The target is a Halobacterial output domain-containing protein from Natronomonas, a genus of salt-loving archaea; the sequence shown may be only one domain of it.

Target: MFRTEWSSERPPSLAVVEAVATVTDSEPTKLPLLNDAINTDALDTLFVPEADDQLRVSFVYDGLDITVDGEGSVTVSPVE

The binder is a nanobody, a single antibody domain that reaches its target mainly through three loops, CDR1, CDR2 and CDR3. Residues are numbered sequentially along each chain as shown.

Starting binder: QVQLVESGGGLVQAGGSLRLSCAASGRTSDILFIGWFRQAPGKEREIVGAIIWDSNVPYYADSVRGRVTISRDYAQNTVYLQMNSLKPEDTAVYYCAALVPGERRNPLRAENWDYWGQGTQVTVSS

Here is the predicted structure of the unmutated complex.
């Protein structure tokens, strides 16, 4: 399990791609397009600084389980 | 130009289950979020959960997480709210709503959603 953060200056869409690039030891340009796994505009709209910290979205990207929460966390883990 | 029609409300005993449906029509390709809000007597309208329309990725209010599931039927442009383990506190009018792209707006706030159904009553008896 790998954990990183999103913020107003590092929106979830960017934080997710960077986290997966780190976990897979890949260049970001070699990864699948995030927009093919989740609508990135929707993801970044949902997680704003005033978002409910209990808010949570989970999806599969590049064969990994991604969880984004309203507390500012991005978690990357193996698909169960 | 999105129309939403809810169905499936009714009376159910505590511990029971109910499935609500929301049929979406019109310019449904414009939808960013579609989902469910509820309003209990004397309370403000609150989010229950929604999906990111084109990705079919759900999110839920913490108070209902684990008890509800939102899903989409792409063939019929219908969104379902499956509610299990219902409690008297779940008694409310349930509304389907849709939010379309535009100015950046907090999708957890009911006042920011663009289209609304008429609402369907869910009553959970003890």
């Amino acid at each position: 399990m790998f954990r990183t953060e999103w913020s107003s200056e590092r929106p979830p869409s960017l934080a997710v791609v960077e986290a997966v690039a780190t976990v897979t030891d890949s260049e970001p340009t070699k990864l699948p397009l995030l927009n093919d796994a989740i609508n990135t505009d929707a993801l970044d709209t949902l997680f704003v600084p005033e978002a409910d910290d209990q808010l949570r979205v989970s999806f599969v990207y590049d064969g990994l389980d991604i969880t984004v929460d309203g507390e500012g966390s991005v978690t990357v883990s193996p698909v169960e | 130009q999105v129309q939403l029609v809810e169905s499936g409300g009714g009376l159910v005993q505590a511990g029971g289950s109910l499935r609500l449906s929301c049929a979406a029509s019109g310019r449904t390709s414009d939808i960013l979020f579609i989902g469910w809000f509820r309003q209990a007597p004397g309370k403000e309208r609150e989010i229950v959960g929604a999906i990111i329309w084109d990705s079919n990725v759900p999110y839920y209010a913490d108070s209902v997480r684990g008890r509800v599931t939102i899903s989409r039927d792409y063939a019929q442009n219908t969104v379902y709210l499956q509610m299990n383990s219902l409690k008297p506190e779940d008694t409310a009018v349930y509304y389907c709503a849709a939010l379309v792209p535009g100015e950046r707006r907090n999708p957890l706030r009911a006042e920011n959603w663009d289209y609304w159904g008429q609402g369907t009553q869910v009553t959970v008896s003890s």

The site on the target combines a helix, a loop and a strand. The helix offers small or greasy residues (Ala37, Ala42, Leu46) beside Thr45 and the acids Asp41 and Asp44. Ile38 and Asn39 sit in a loop, as do Gln54 and Leu55, which lead into the strand from Arg56 to Phe59. In the starting model, CDR1 lies on the helix, CDR2 spans Ile38, Asn39 and Leu55, and CDR3 covers Thr45, Leu46, Asp52 and Leu55.

Structures and outcomes alike are computed: each round reports a predicted shift in binding, and nothing here has been measured. Every round mutates the baseline, the best design so far.

### Round 1: R104K and P107I

Both mutations are in CDR3. In the baseline, the binder's Arg104 makes only light contact with Asp44 and Thr45 of the target, while Pro107 rests on Thr45 and Leu46. Predicted binding is much weaker with the pair, so the baseline stays. Lys104 now leans on Val48, and Ile107 keeps Leu46 but loses Thr45. That lost contact may contribute, though the two mutations cannot be separated.

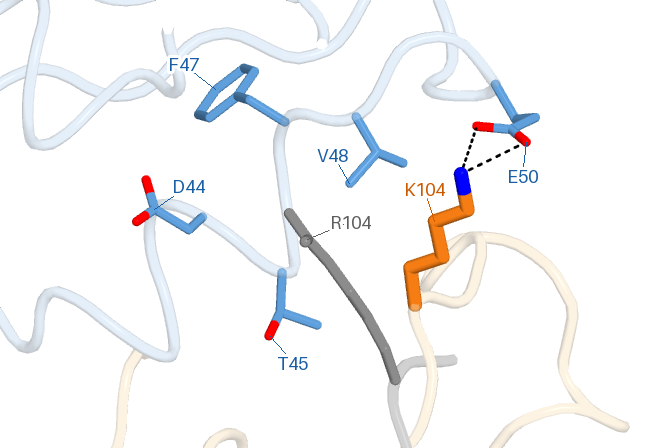
R104K in close-up, old side chain gray and new one orange, with the target's Asp44, Thr45, Phe47, Val48 and Glu50 in blue. In every panel, a dashed line is a polar contact in that particular model; the text follows the consensus of the predictions, so the two can differ.

### Round 2: F33L and P58A

Phe33, in CDR1, sits against the target's Ala42, Thr45 and Leu46. Pro58, in CDR2, lightly touches Arg56 and Val57. The double mutant comes out behind in the prediction, and the baseline is kept. Leu33 grazes only Ala42 and Leu46, and Ala58 only Arg56. The binder's Arg104 and Asn106 pick up hydrogen bonds to the backbone of Phe47 and Glu50, without rescuing the design. The smaller, non-aromatic side chain at 33 probably fills the site less well.

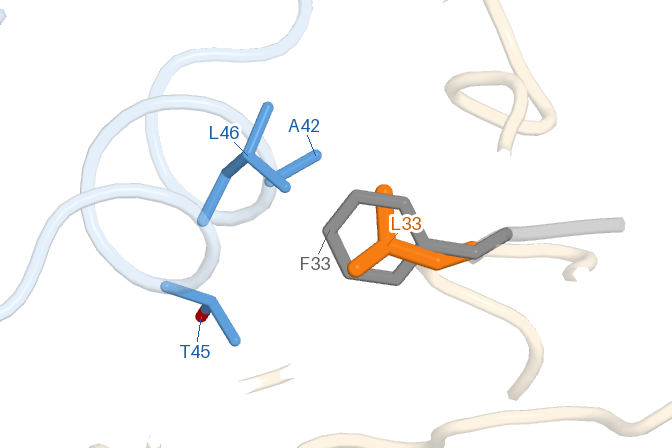
F33L in close-up, with the target's Ala42, Thr45 and Leu46.

### Round 3: L32D and Y59H

Leu32 in CDR1 packs against the target's Ala42; Tyr59 in CDR2 covers Leu46 and Leu55. Predicted affinity falls sharply when both change, and neither is carried forward. The model does not settle on a reliable placement for this binder, so there are no new contacts to interpret. Both mutations put a more polar side chain where the old one met nonpolar residues, which may be part of the cost.

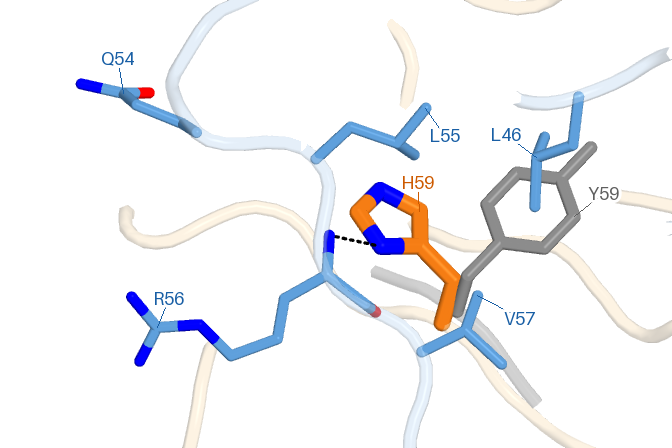
Y59H in close-up, with the target's Leu46, Gln54, Leu55, Arg56 and Val57.

### Round 4: L32Y and S55K

Leu32 again starts on Ala42. Ser55, in CDR2, touches Ile38 and hydrogen-bonds to the backbone of Asn39 on the target. With both mutations, predicted binding is far weaker, and the baseline stands. The binding pose is again too uncertain to read. Lysine is much longer than serine and charged, so it may not fit the space Ser55 occupies, but the tyrosine could be equally responsible.

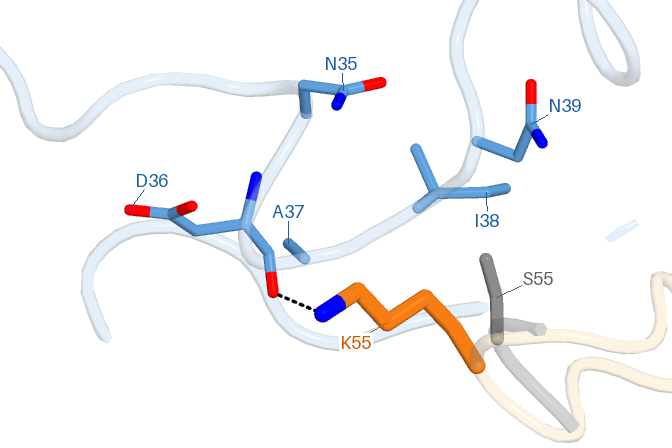
S55K in close-up, with the target's Asn35, Asp36, Ala37, Ile38 and Asn39.

### Round 5: L32D and V57I

Here the change at Leu32, the Ala42 neighbor, is joined by one at Val57, a CDR2 residue resting on the target's Ile38. The prediction puts this pair far behind the baseline, which remains. Ile57 holds Ile38 and adds Phe59, but Asp32 has no lasting contact and the binder's Phe33 lets go of Thr45. The losses in CDR1 probably outweigh the gain in CDR2.

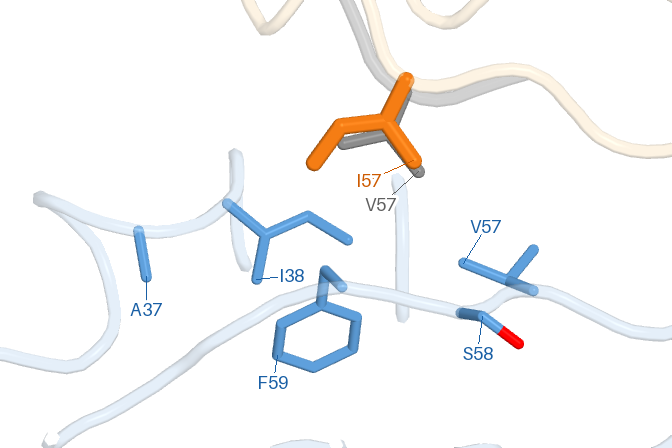
V57I in close-up, with the target's Ala37, Ile38, Val57, Ser58 and Phe59.

### Round 6: R105Y

Arg105, in CDR3, does no more than brush the target's Thr45. Replacing it with tyrosine lowers predicted affinity, and the arginine stays. Tyr105 brushes Thr45 in just the same way, so the contacts do not explain the drop.

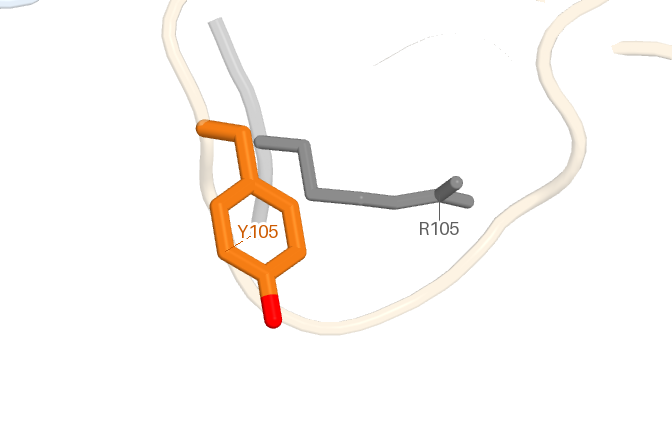
R105Y in close-up; no target residue is close enough to be drawn.

### Round 7: F33W and R109K

Phe33 is the CDR1 aromatic on Ala42, Thr45 and Leu46. Arg109, in CDR3, has no lasting contact with the target. Together the mutations make predicted binding much weaker, and the baseline holds. No dependable pose emerges. Tryptophan is aromatic too, but larger, and may be too bulky for the place Phe33 fills; the change at 109 keeps the positive charge, yet its share is unknown.

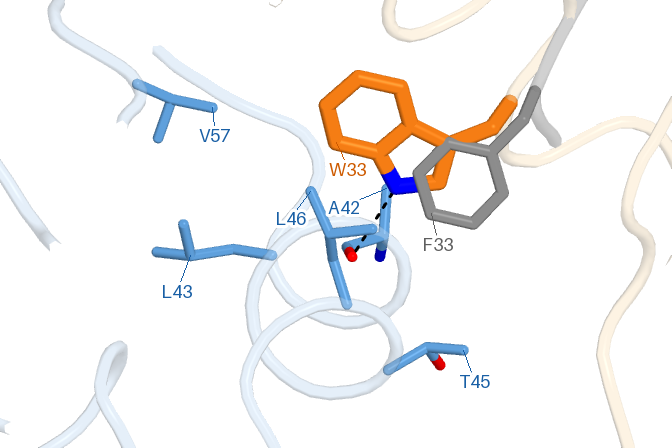
F33W in close-up, with the target's Ala42, Leu43, Thr45, Leu46 and Val57.

### Round 8: L108M

Leu108, in CDR3, packs against the target's Asp52 and Leu55. Swapped for methionine, it comes out ahead in the prediction, and L108M joins the baseline. Met108 keeps Leu55 and gives up Asp52. A plausible reading is that a nonpolar side chain gains little from lying against an acid, so that contact is cheap to lose.

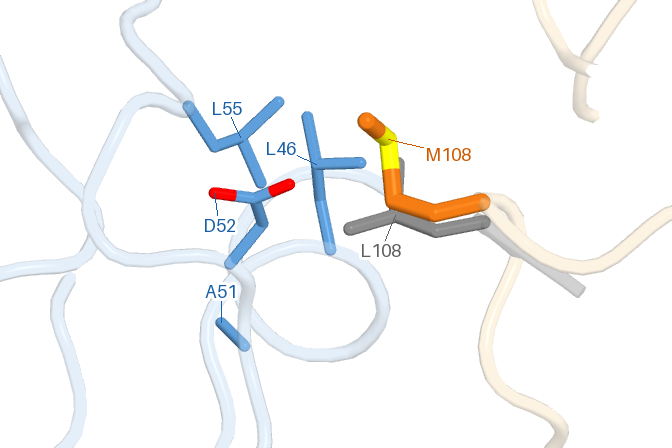
L108M in close-up, with the target's Leu46, Ala51, Asp52 and Leu55.

### Round 9: L32Y and M108Q

Leu32 still lies on Ala42, and the new Met108 on Leu55. Predicted affinity is far lower with both replaced, and the baseline keeps them. Yet the contacts look richer: Tyr32 hydrogen-bonds to Asp41 and to the backbone of Ala42, Gln108 stays on Leu55, and the binder's Val57 reaches Phe59. Phe33, however, loses Thr45. Polar glutamine may suit Leu55 less well than methionine does.

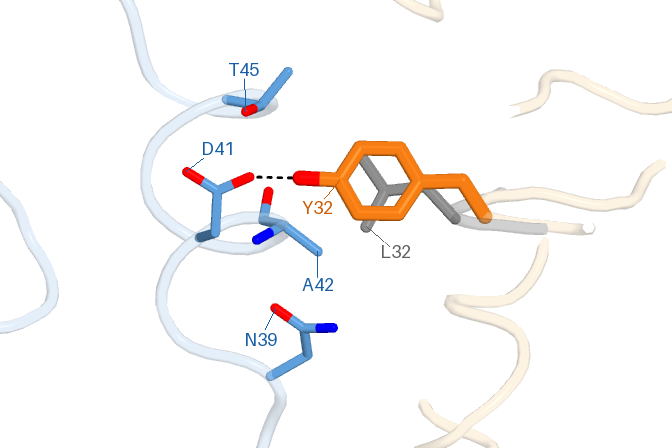
L32Y in close-up, with the target's Asn39, Asp41, Ala42 and Thr45.

### Round 10: Y59W and P107Y

Tyr59 covers Leu46 and Leu55, while Pro107 sits on Thr45 and Leu46. Putting larger aromatics at both positions leaves predicted binding weaker, and neither is adopted. Trp59 adds Val57 of the target, Tyr107 keeps both old contacts, and the binder's Val57 gains Phe59. What disappears is the hydrogen bond from the framework residue Arg65 to the backbone of Gln54. The added bulk may disturb that neighboring contact.

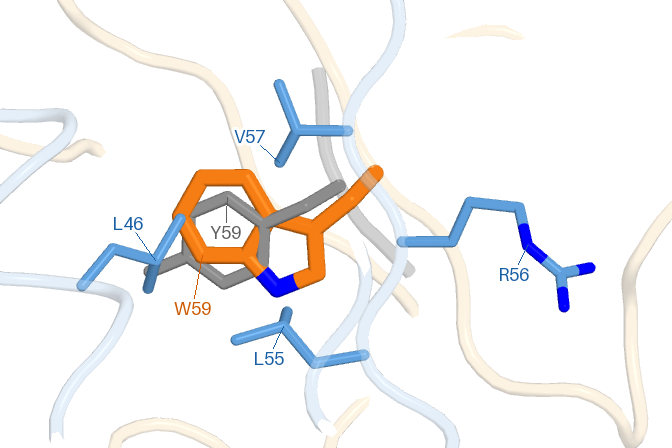
Y59W in close-up, with the target's Leu46, Leu55, Arg56 and Val57.

### Round 11: M108N and A110P

Met108 rests on Leu55; Ala110, also in CDR3, has no steady contact with the target. The pair falls behind the baseline in the prediction, so both residues stay. Asn108 still packs on Leu55 and Pro110 still touches nothing. A short, polar asparagine is probably a poorer partner for a leucine, though A110P may matter too.

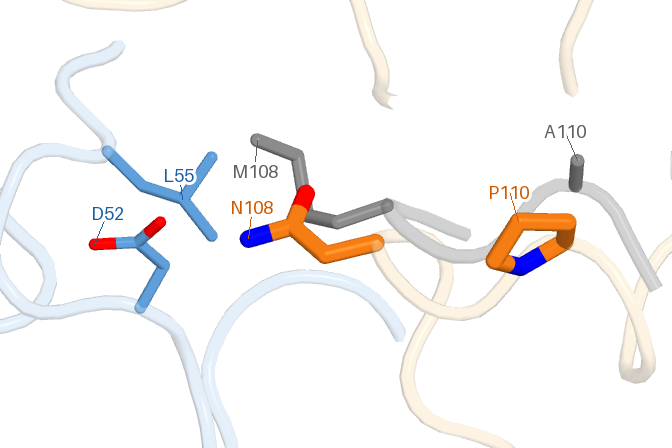
M108N and A110P in close-up, with the target's Asp52 and Leu55.

### Round 12: L32R

This time the residue on Ala42, Leu32, changes alone, to arginine. Predicted affinity drops by a wide margin, and leucine is retained. Arg32 keeps Ala42, adds Asp41 and forms a salt bridge with that acid. On paper this is favorable chemistry, so the contacts do not account for the result.

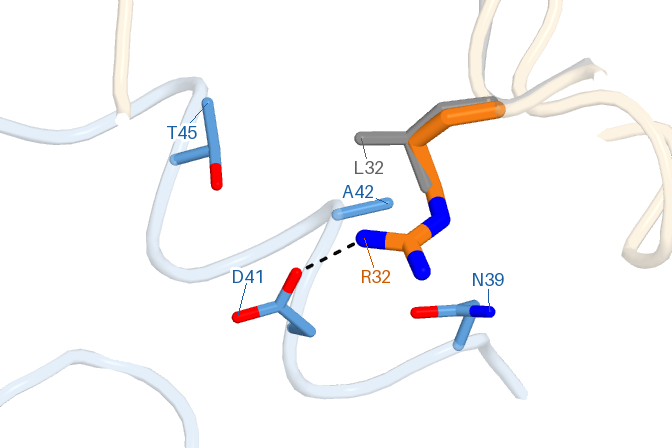
L32R in close-up, with the target's Asn39, Asp41, Ala42 and Thr45.

### Round 13: L32Y

Tyrosine now replaces Leu32, and its Ala42 contact, with no other mutation. The design is again far behind in predicted binding, and the baseline is unchanged. Tyr32 packs on Asp41 and Ala42 and hydrogen-bonds to Asp41 and to the backbone of both residues. This isolates L32Y as harmful in this baseline, but the contacts do not show why.

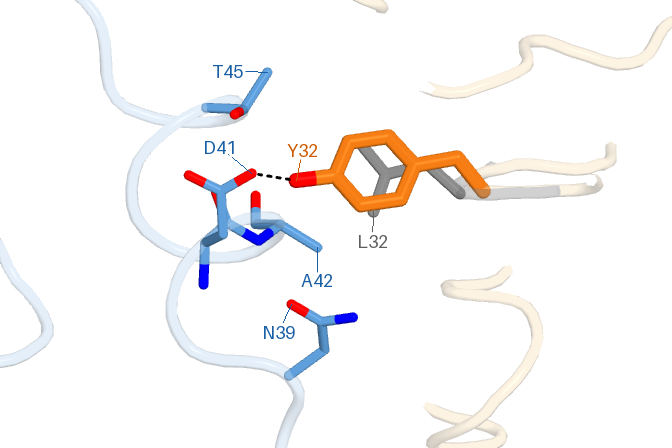
L32Y in close-up, with the target's Asn39, Asp41, Ala42 and Thr45.

### Round 14: D54H

Asp54, in CDR2, packs against the target's Asn39 and hydrogen-bonds to it. With histidine there, predicted binding is weaker, and the aspartate stays. His54 finds no steady contact. In this baseline, losing the polar link to Asn39 is a likely cause.

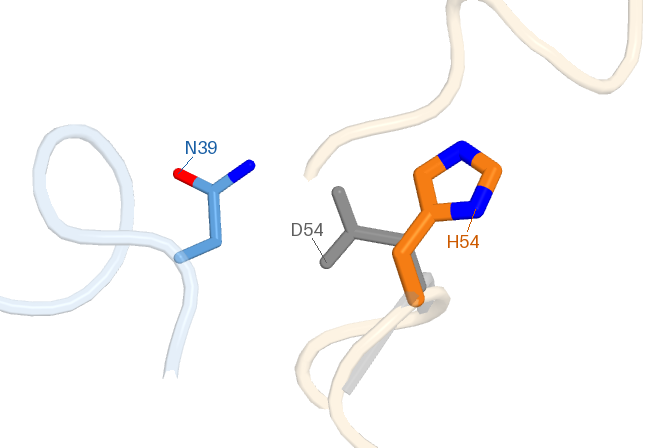
D54H in close-up, with the target's Asn39.

### Round 15: S55R

Ser55 touches Ile38 and hydrogen-bonds to the backbone of Asn39. Arginine in its place sends predicted affinity down steeply, and serine is kept. Arg55 reaches elsewhere, with hydrogen bonds to the backbone of Asn35 and Asp36 and packing on Asp36, Ala37 and Ile38. The much larger side chain may force out the close fit of serine, at a cost the new contacts do not repay.

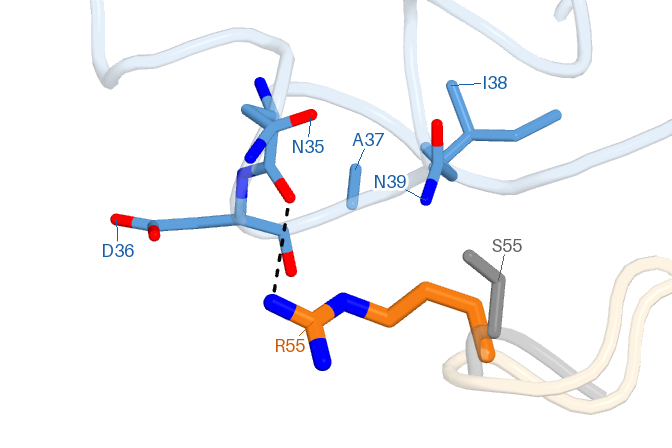
S55R in close-up, with the target's Asn35, Asp36, Ala37, Ile38 and Asn39.

### Round 16: F33P and M108L

Phe33 packs on Ala42, Thr45 and Leu46, and Met108 on Leu55; the second mutation restores the starting leucine. Predicted binding is far weaker, and the baseline survives intact. The model gives no trustworthy pose. Proline lacks the aromatic ring of Phe33, which probably hurts, although the pair does not prove it.

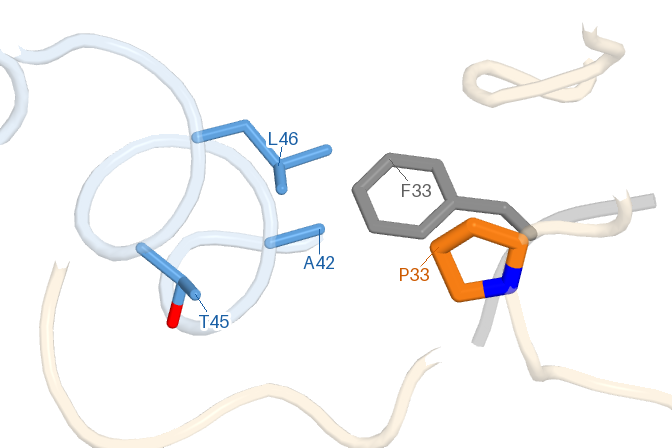
F33P in close-up, with the target's Ala42, Thr45 and Leu46.

### Round 17: I52V and D54F

Ile52, in CDR2, packs on the target's Ile38 and Ala42, and Asp54 holds Asn39. Changing both puts the design far behind in the prediction, and neither mutation is kept. The placement is once more unreliable. Phenylalanine cannot replace the polar side-chain link to Asn39, and valine is slightly smaller than isoleucine; either could contribute.

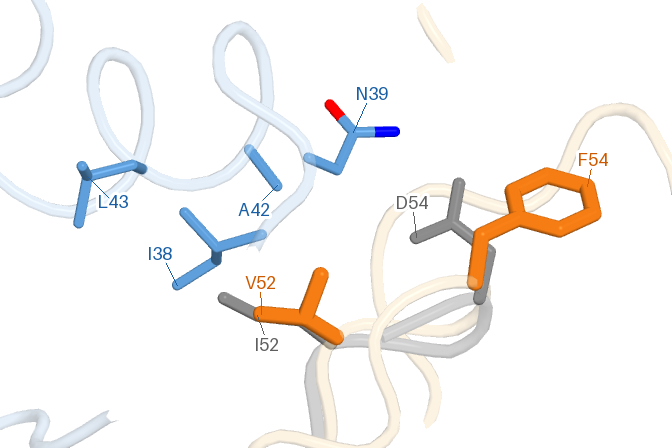
I52V and D54F in close-up, with the target's Ile38, Asn39, Ala42 and Leu43.

### Round 18: L32Y and D54P

Leu32 lies on Ala42 and Asp54 bonds to Asn39 as this round begins. With the two mutations together, predicted affinity rises, and both enter the baseline. Tyr32 packs on Asp41 and Ala42, while Pro54 has no steady contact. Ile52 also loses Ala42, and Ser55 loses both Ile38 and Asn39. Fewer contacts do not explain a gain. Since L32Y alone does badly in round 13, its effect seems to depend on residue 54, but D54P is never tested alone.

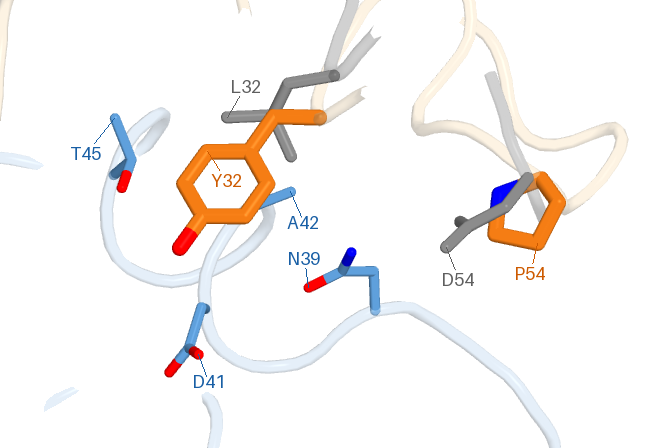
L32Y, from the pair with D54P, in close-up, with the target's Asn39, Asp41, Ala42 and Thr45.

### Round 19: Y32D and N56D

Tyr32 now packs on Asp41 and Ala42; Asn56, in CDR2, has no steady contact. Predicted binding is stronger with both mutations, and they join the baseline. Asp32 keeps Ala42 and hydrogen-bonds to Asn39, despite sitting near the like charge of Asp41. The backbone of the binder's Trp53 also bonds to Asn39, and Ile52 gains Val57, while Met108 leaves Leu55. The new links to Asn39 may help; Asp56 still touches nothing, so its part is unclear.

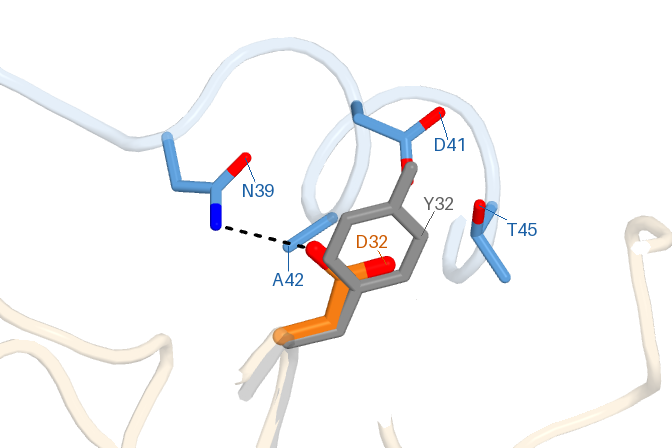
Y32D in close-up, with the target's Asn39, Asp41, Ala42 and Thr45.

The last baseline is the best design overall. It carries L32D, D54P, N56D and L108M relative to the start, and its predicted affinity is far higher.

Final binder: QVQLVESGGGLVQAGGSLRLSCAASGRTSDIDFIGWFRQAPGKEREIVGAIIWPSDVPYYADSVRGRVTISRDYAQNTVYLQMNSLKPEDTAVYYCAALVPGERRNPMRAENWDYWGQGTQVTVSS

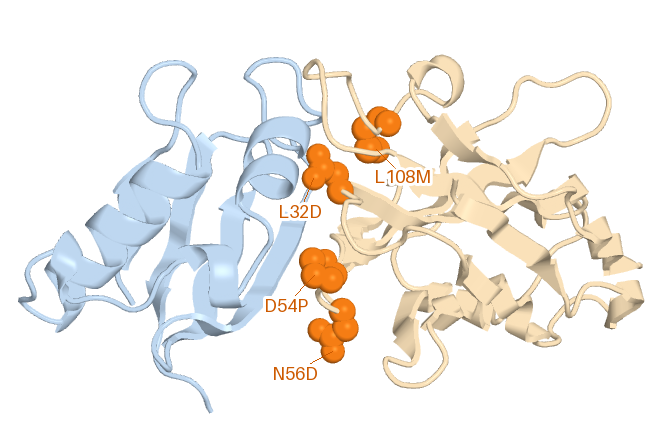
The whole final complex, target pale blue and binder pale orange, with the side chains that differ from the start as orange spheres.

### What this target wants from a binder

The predictions favor an aromatic of the right size at the helix: Phe33, on Ala42, Thr45 and Leu46. Leucine, tryptophan and proline there all do worse, though each comes with a second mutation. Beside it, Pro107 and Tyr59 suit the greasy surface around Leu46, and their replacements also fail only in pairs. Ile52 and Val57 supply compact, nonpolar contact with Ile38.

Asn39 welcomes a polar partner, but the source can shift: Asp54 at the start, Asp32 and the backbone of Trp53 at the end. Positions 32 and 54 are therefore best chosen together. Aspartate at 32 fails in two pairs while Asp54 is present, and succeeds alongside Pro54 and Asp56.

At 55, a small serine is favored over long, basic side chains; arginine fails there alone. At 108, methionine beats leucine in a direct swap, and polar replacements lose in pairs. Arg104 is worth keeping, since in the final model it forms a salt bridge with Asp41 and also contacts Asp44 and Thr45. Arg65 and Asp62 hold Gln54 and are never varied.

What to avoid is bulk at 55, loss of the aromatic at 33, and trust in contacts alone: at 32, arginine gains a salt bridge and still comes out far behind.